# Substitutions in a minibinder against a Staphylococcaceae glyoxalase-domain protein

The target was a glyoxalase/fosfomycin resistance/dioxygenase domain-containing protein from Staphylococcaceae.

Target sequence: MIKAVQYFNYSNALEALEFYEKNFDAVINTKIMASDPKFAAGLDEMGMSAEDAETFVMNAEFEVLGQRFMASSTWQHKDIDNSGAIITFVFDSNNEEELNAVTNLYNKAVEAGCRVDMKLGPTEWTRYFASFKDPYSINWMISGE

Starting binder sequence: SRAELEAAIQQTRDFIQRNYDAIPDLQAQLRAVAEMGPSEATEARTADLRDQLMVAQLNYMMANSRLEKLLDKR

The predicted pose of the binder on its target:
């Protein structure tokens, strides 16, 4: 089966992953660091010092609400513009377990200081909708069906 | 400097090419080991080849990302 997976690029992917693990209850399934000795021979050719490699994520896979994401560090330290891309968790409004899971995610995101653009609550098209932006520039939405 | 930027660009291109060329060779080696059937030796060789393939693939991807940023600075 063909699957689509969101791949995030971060200026500091290691910090972003730690934030998601702590605040979104993310499960980090794979985290491949440039500091792994398997990459040592190539670091000079990528212009990366051993010190920089300690915090550079070559590739990571993590889960939030059972959904899989990929991530890596980027060479760009400027602001990354994700304003046109949004991750939306669509859930069954009548499923208590799913409602509890998305409500917990929203509450933890608020407590972690994410910018809330729409508080979790009813809209004209759904009983449960929220939108927020995390400190690493990713836009998130929760939307009940 | 400009001279340092151009040298970095060329170094990155060469690194990309070496990792790109390594991938089909490693895949061929994996197929050859698979034809030999399971044993302790073939399992160890397969694991090693899979690690090398992973390294080449990630080097290729990240070096391409670096090249894009270097070209933006030209």
């Amino acid at each position: 089966m063909i699957k689509a997976v969101q791949y995030f690029n971060y200026s500091n992917a290691l910090e972003a992953l730690e934030f998601y693990e702590k605040n979104f209850d993310a499960v980090i399934n794979t985290k491949i660091m440039a500091s792994d000795p398997k990459f040592a021979a190539g670091l000079d050719e990528m212009g990366m010092s051993a010190e920089d490699a300690e915090t550079f994520v070559m590739n990571a896979e993590f889960e939030v609400l059972g959904q899989r994401f990929m991530a890596s560090s980027t060479w760009q330290h400027k602001d990354i513009d994700n304003s046109g891309a949004i991750i939306t968790f669509v859930f069954d409004s009548n499923n208590e377990e799913e409602l509890n899971a998305v409500t917990n995610l929203y509450n933890k995101a608020v407590e972690a200081g994410c910018r809330v653009d729409m508080k979790l609550g009813p809209t004209e098209w759904t009983r449960y909708f929220a939108s927020f932006k995390d400190p690493y520039s990713i836009n998130w939405m929760i939307s009940g069906e | 400097s400009r001279a340092e930027l151009e040298a970095a660009i060329q170094q990155t291109r060469d690194f990309i090419q070496r990792n790109y060329d390594a991938i089909p060779d490693l895949q061929a080696q994996l197929r050859a080991v698979a034809e030999m059937g399971p044993s302790e030796a073939t399992e160890a060789r397969t694991a090693d080849l899979r690690d090398q393939l992973m390294v080449a693939q990630l080097n290729y991807m990240m070096a391409n990302s670096r090249l894009e940023k270097l070209l933006d600075k030209r």

All structures and binding changes were predicted by a computational model, not measured.

1. Carrying Q11->Y in helix 1 and L58->I and M62->V in helix 2, the binder was predicted to bind far more weakly than the starting design. Q11 had touched target E45, while L58 and M62 had covered a largely hydrophobic patch including target I32, F39, F56 and M58. The mutant could not be placed reliably, so contacts offered no explanation.

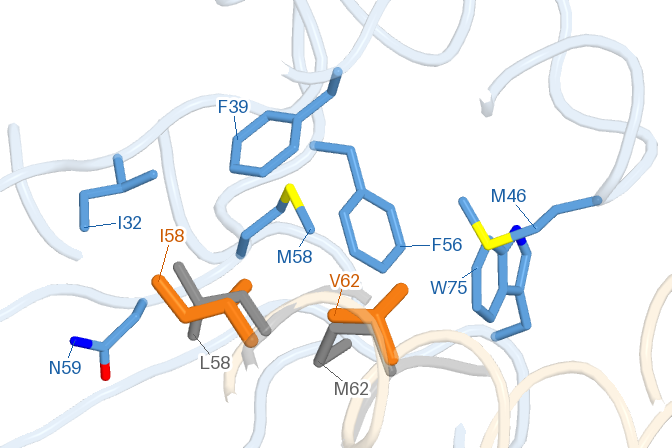
L58->I and M62->V, with old side chains gray, new ones orange, and target residues including I32, F39, F56 and M58 blue. The close-ups each come from a single predicted structure, whose polar contacts are dashed; the text follows the consensus of the predictions, so the two can differ.

2. Once N59->F, M62->Q and K73->Y were made in helix 2, the binder was expected to grip the target more tightly than the starting design did. N59 had only grazed target F39, M46 and M58, whereas F59 nestled against them and G42. Q62 kept methionine's contacts and added hydrogen bonds to target W75 and the M58 backbone. Position 73 made no lasting contact either way, so the gain plausibly came from the other two. All three were carried forward.

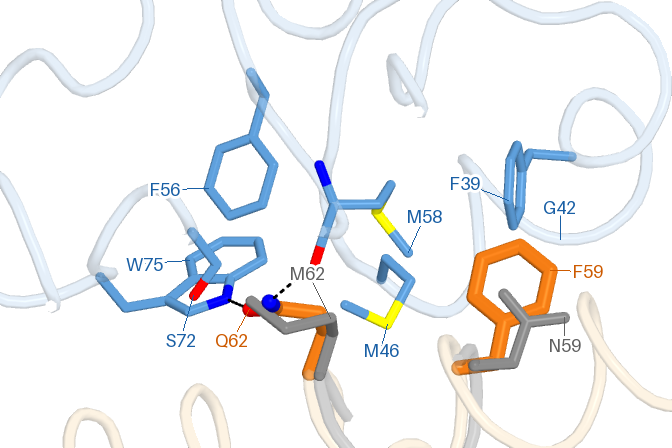
M62->Q and N59->F among target F39, M46, F56, M58 and W75.

3. With R18->E in helix 1 and F59->V and S65->L in helix 2, the modelled interaction was far weaker than that of the best design so far. No dependable binding arrangement emerged. Glutamate may have turned R18's salt bridge with target E45 into repulsion, and valine offered less surface to fill F59's hydrophobic site.

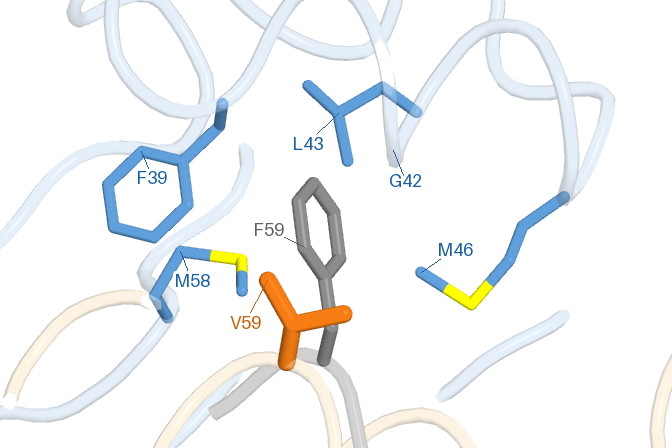
F59->V beside target F39, G42, M46 and M58.

4. Carrying M61->K, S65->F and K69->Y in helix 2, the binder was predicted to attach more firmly than the best design so far. M61 had rested against target Y7, whereas K61 hydrogen-bonded to target Y7, N59 and the M58 backbone. F65 took over the packing against Y7, replacing a serine that scarcely reached target W75. Y69 gave up lysine's hydrogen bond to the W75 backbone but lay against target W75 and Q76. All three were kept, their separate contributions unknown.

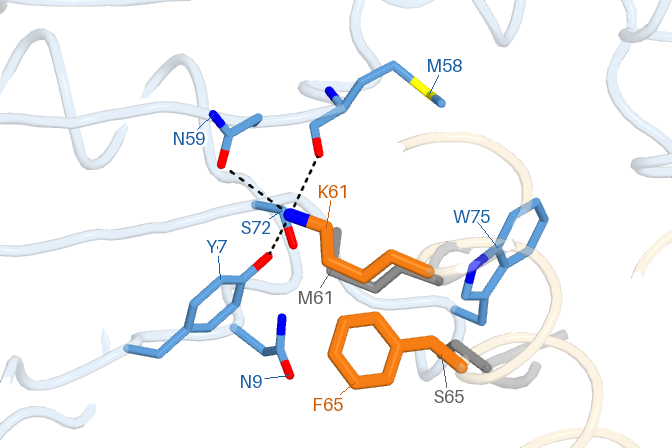
M61->K and S65->F near target Y7, M58, N59 and W75.

5. Versus the best design so far, now mutant 4, the variant with L58->P, F59->A and Q62->E was computed to be much the weaker binder. Its placement was uncertain. Proline probably disturbed helix 2, alanine removed the ring that met target F39 and M46, and glutamate's side chain could not donate hydrogen bonds as glutamine's could.

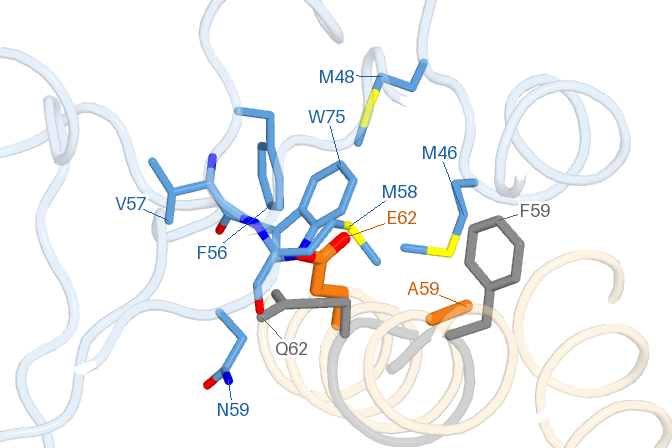
Q62->E and F59->A, laid onto the earlier design's pose, near target M46, F56, M58 and W75.

6. Carrying M54->F, F59->S and Q62->Y in helix 2, the binder was predicted to bind far more weakly than the best design so far. F54 kept contact with target I32 but lost F39, and S59 only brushed target F39 and M46. Y62 reached target M46 and M48 but lost the hydrogen bonds to S72 and W75. Its extra bulk apparently could not offset these losses.

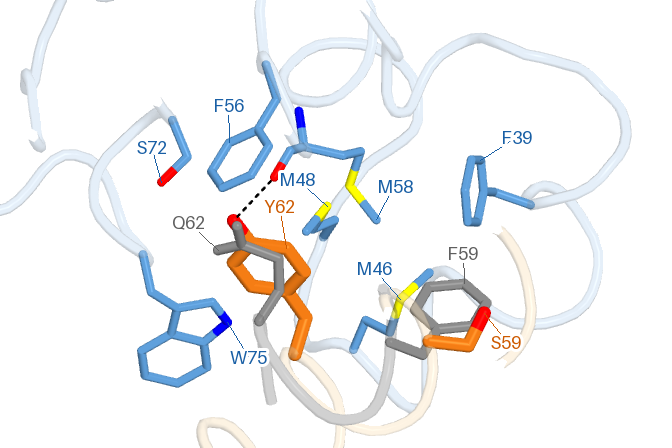
Q62->Y and F59->S among target F39, M46, M48, S72 and W75.

7. Once Q11->Y, L58->Y and F59->L were made, the binder was expected to grip more loosely than the best design so far. Y11 and Y58 gained hydrogen bonds to target E45 and N59, respectively. However, Y58 lost target M58, and L59 exchanged target M46 and M58 for L43. Covering those methionines may have mattered more than the new bonds.

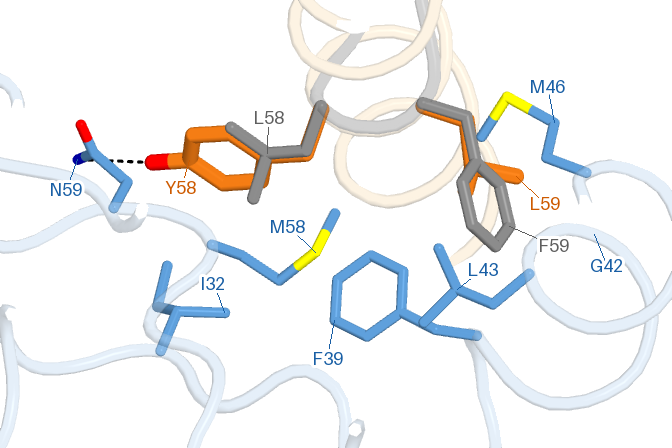
F59->L and L58->Y beside target F39, L43, M46, M58 and N59.

8. With T12->N in helix 1 and D51->I and V55->L in helix 2, the computed interaction was far weaker than that of the best design so far. N12 lost a marginal contact with target E45. I51 still met target K38, and L55 still met K38 and F39. Yet binder M54 lost target I32 and F39, and binder L58 lost target M58, suggesting that the new side chains nudged helix 2 out of place.

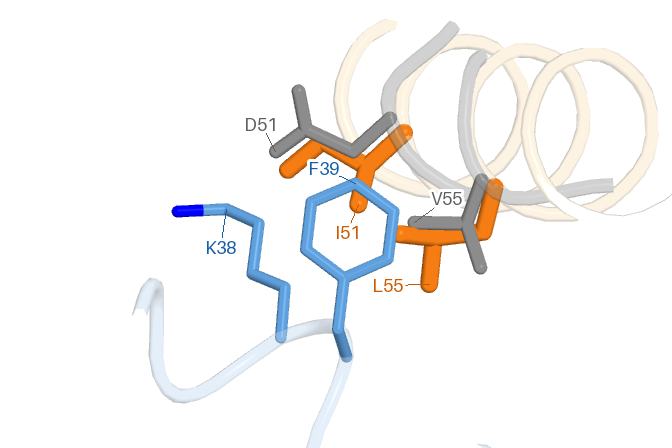
V55->L and D51->I beside target K38 and F39.

9. Carrying Q11->R, Q62->M and Y69->E, the binder was predicted to attach less firmly than the best design so far. R11 left target E45 despite their opposite charges, while E69 kept tyrosine's neighbours. M62 still fitted against target F56 and M58 but lacked Q62's hydrogen bonds to the M58 backbone, S72 and W75, a plausible cost.

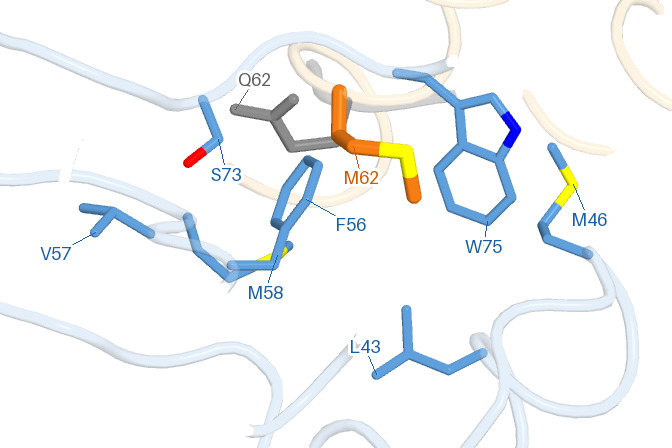
Q62->M among target F56, M58 and W75.

10. Versus the best design so far, the variant with V55->I, F59->Q and R66->Q in helix 2 was modelled as the weaker binder. I55 kept valine's partners, and Q66 preserved arginine's contacts, including the hydrogen bond to the target's M46 backbone. Polar Q59 retained only target F39, and binder M54 lost its packing, so reduced hydrophobic contact was a likely cause.

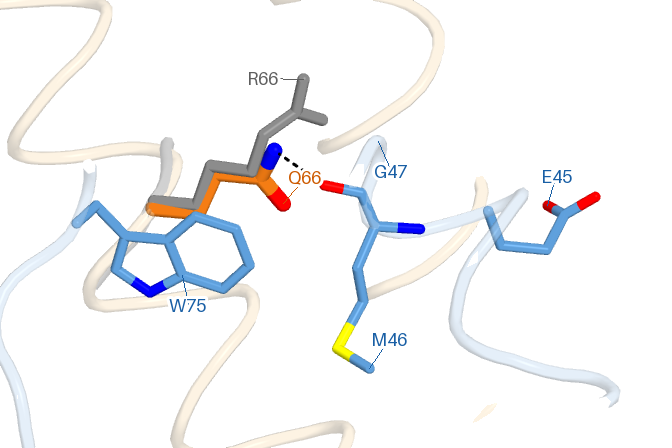
R66->Q near target M46 and W75.

11. Carrying R18->K, L58->D and Q62->M, the binder was expected to bind far more weakly than the best design so far. K18 maintained the salt bridge with target E45, but M62 again lacked glutamine's hydrogen bonds. D58 lost target I32 and N59 and set a charge against nonpolar F39 and M58, where shedding its water was probably costly.

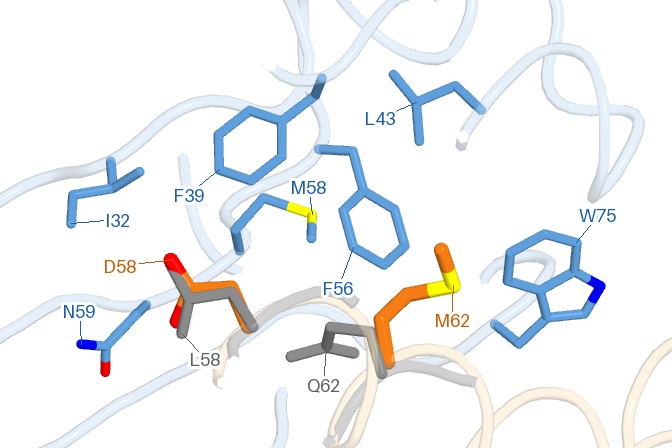
Q62->M and L58->D among target I32, F39, F56, M58 and N59.

12. Once F15->M and R18->E in helix 1 and Q62->T in helix 2 were made, the predicted grip was far looser than that of the best design so far. M15 still touched target G42 and M46, but both helix 1 positions lost E45, salt bridge included. The shorter T62 lost target M58 and all of glutamine's hydrogen bonds. Either helix could have been responsible.

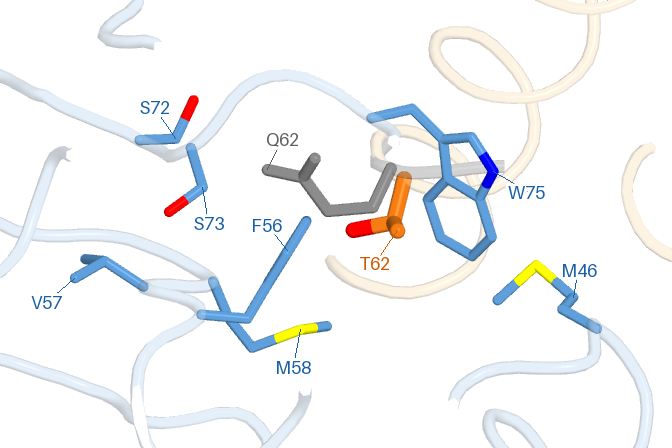
Q62->T near target F56, M58, S72 and W75.

13. With V55->W, F59->L and Q62->E, the modelled interaction was much weaker than that of the best design so far. W55 added bulk without new partners, and L59 lost target G42, M46 and M58 while gaining L43. E62 still bonded to target W75 but no longer to S72 or the M58 backbone, suggesting that this site preferred a hydrogen-bond donor.

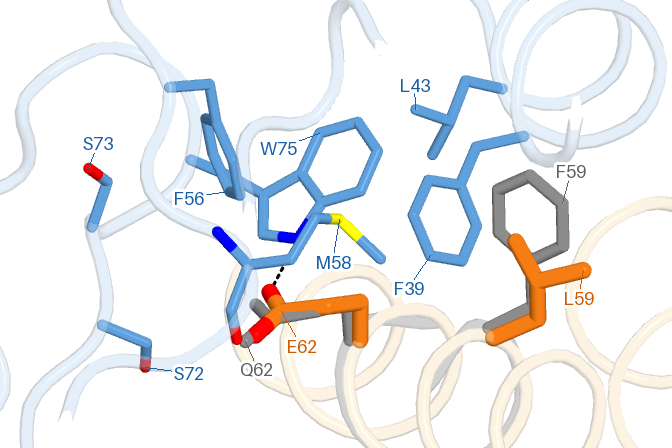
Q62->E and F59->L among target F39, L43, M58, S72 and W75.

14. Carrying V55->I, F65->M and D72->V in helix 2, the binder was computed to attach less firmly than the best design so far. I55 kept the same partners, and V72 lost only a faint contact with target Q76. M65 met target T74 instead of Y7, and binder K61 lost its hydrogen bond to target N59. An aromatic ring against Y7 may have steadied this region.

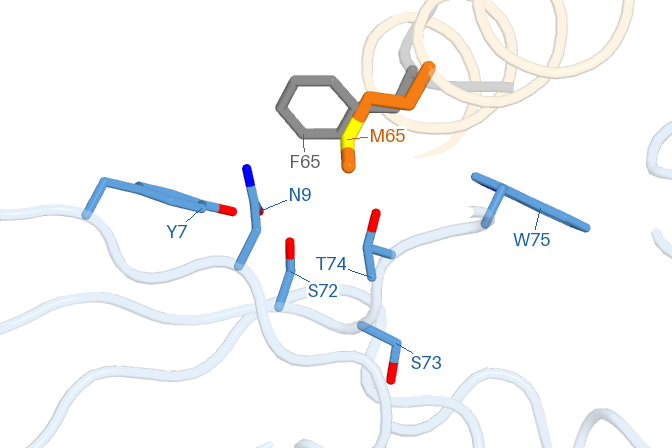
F65->M near target Y7 and T74.

15. Versus the best design so far, the variant with F59->I, Q62->R and Y69->R was predicted to be by far the weaker binder. Its position was too uncertain to assign contacts. It had given up the rings facing target F39 and W75, and a long, charged arginine may have fitted poorly in Q62's place beside target F56 and M58.

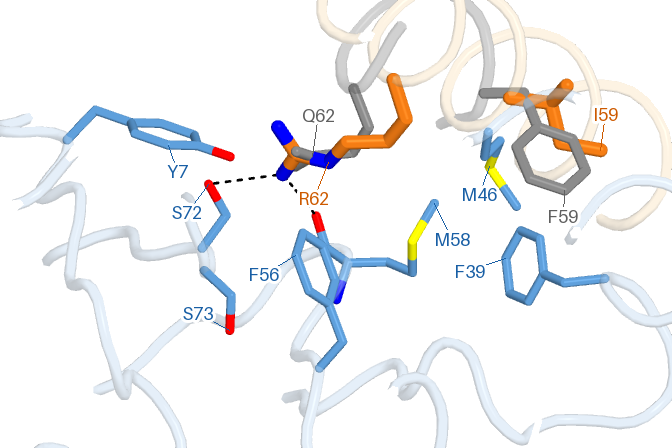
Q62->R and F59->I with target F39, M46, F56 and M58.

16. Carrying F15->R, F65->L and R66->K, the binder was expected to bind much more weakly than the best design so far. R15 lost target G42, and L65 met target N9 instead of Y7. K66 kept the hydrogen bond to the target's M46 backbone but no longer lay against that residue. Removing both aromatic rings plausibly loosened the fit, though no substitution could be singled out.

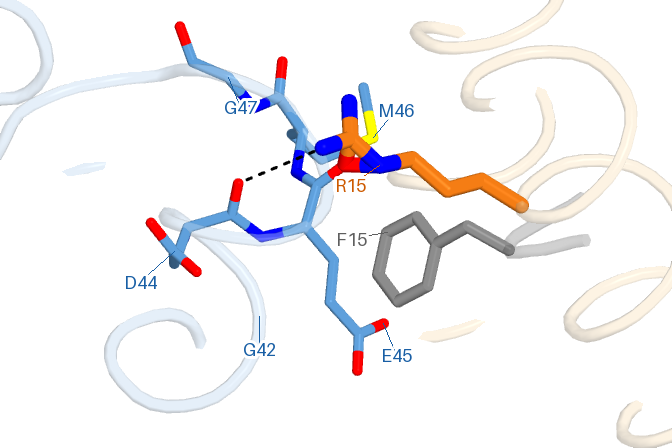
F15->R beside target G42, E45 and M46.

The best design overall was mutant 4, which carried N59->F, M61->K, M62->Q, S65->F, K69->Y and K73->Y. It had a confidently modelled interface and was predicted to bind far more strongly than the starting design.

Final binder sequence: SRAELEAAIQQTRDFIQRNYDAIPDLQAQLRAVAEMGPSEATEARTADLRDQLMVAQLFYKQANFRLEYLLDYR

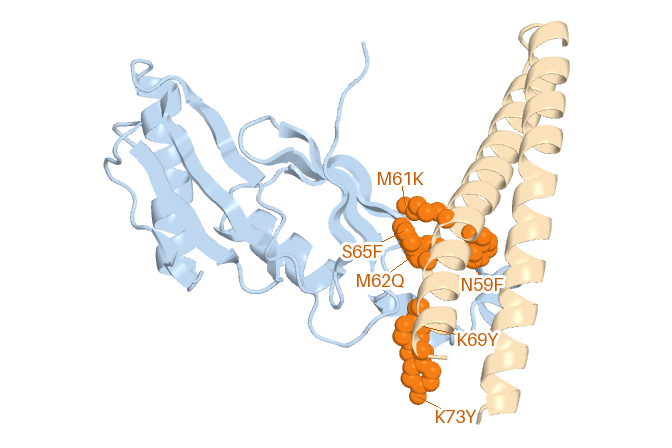
The final complex, with the target pale blue, the binder pale orange, and side chains that differ from the start as orange spheres.

The predictions favored an interface carried mainly by binder helix 2, although substitutions always came in groups, so each position's preference was an inference. Hydrophobic M54, V55, L58 and F59 together covered target I32, F39, M46 and M58, while aromatic F65 and Y69 met target Y7 and W75. Among them, the favored side chains were long hydrogen-bond donors: K61 and Q62 for the target's M58 backbone and nearby side chains, and R66 for its M46 backbone. On helix 1, the predictions favored keeping aromatic F15 over target G42 and a positive residue at 18 beside target E45.

They disfavored mutants that replaced binder F59, Q62 or F65, put proline or aspartate at 58, enlarged V55, or reversed the charge at 18. Extra hydrogen bonds or salt bridges at the rim did not rescue predicted binding when central contacts were lost.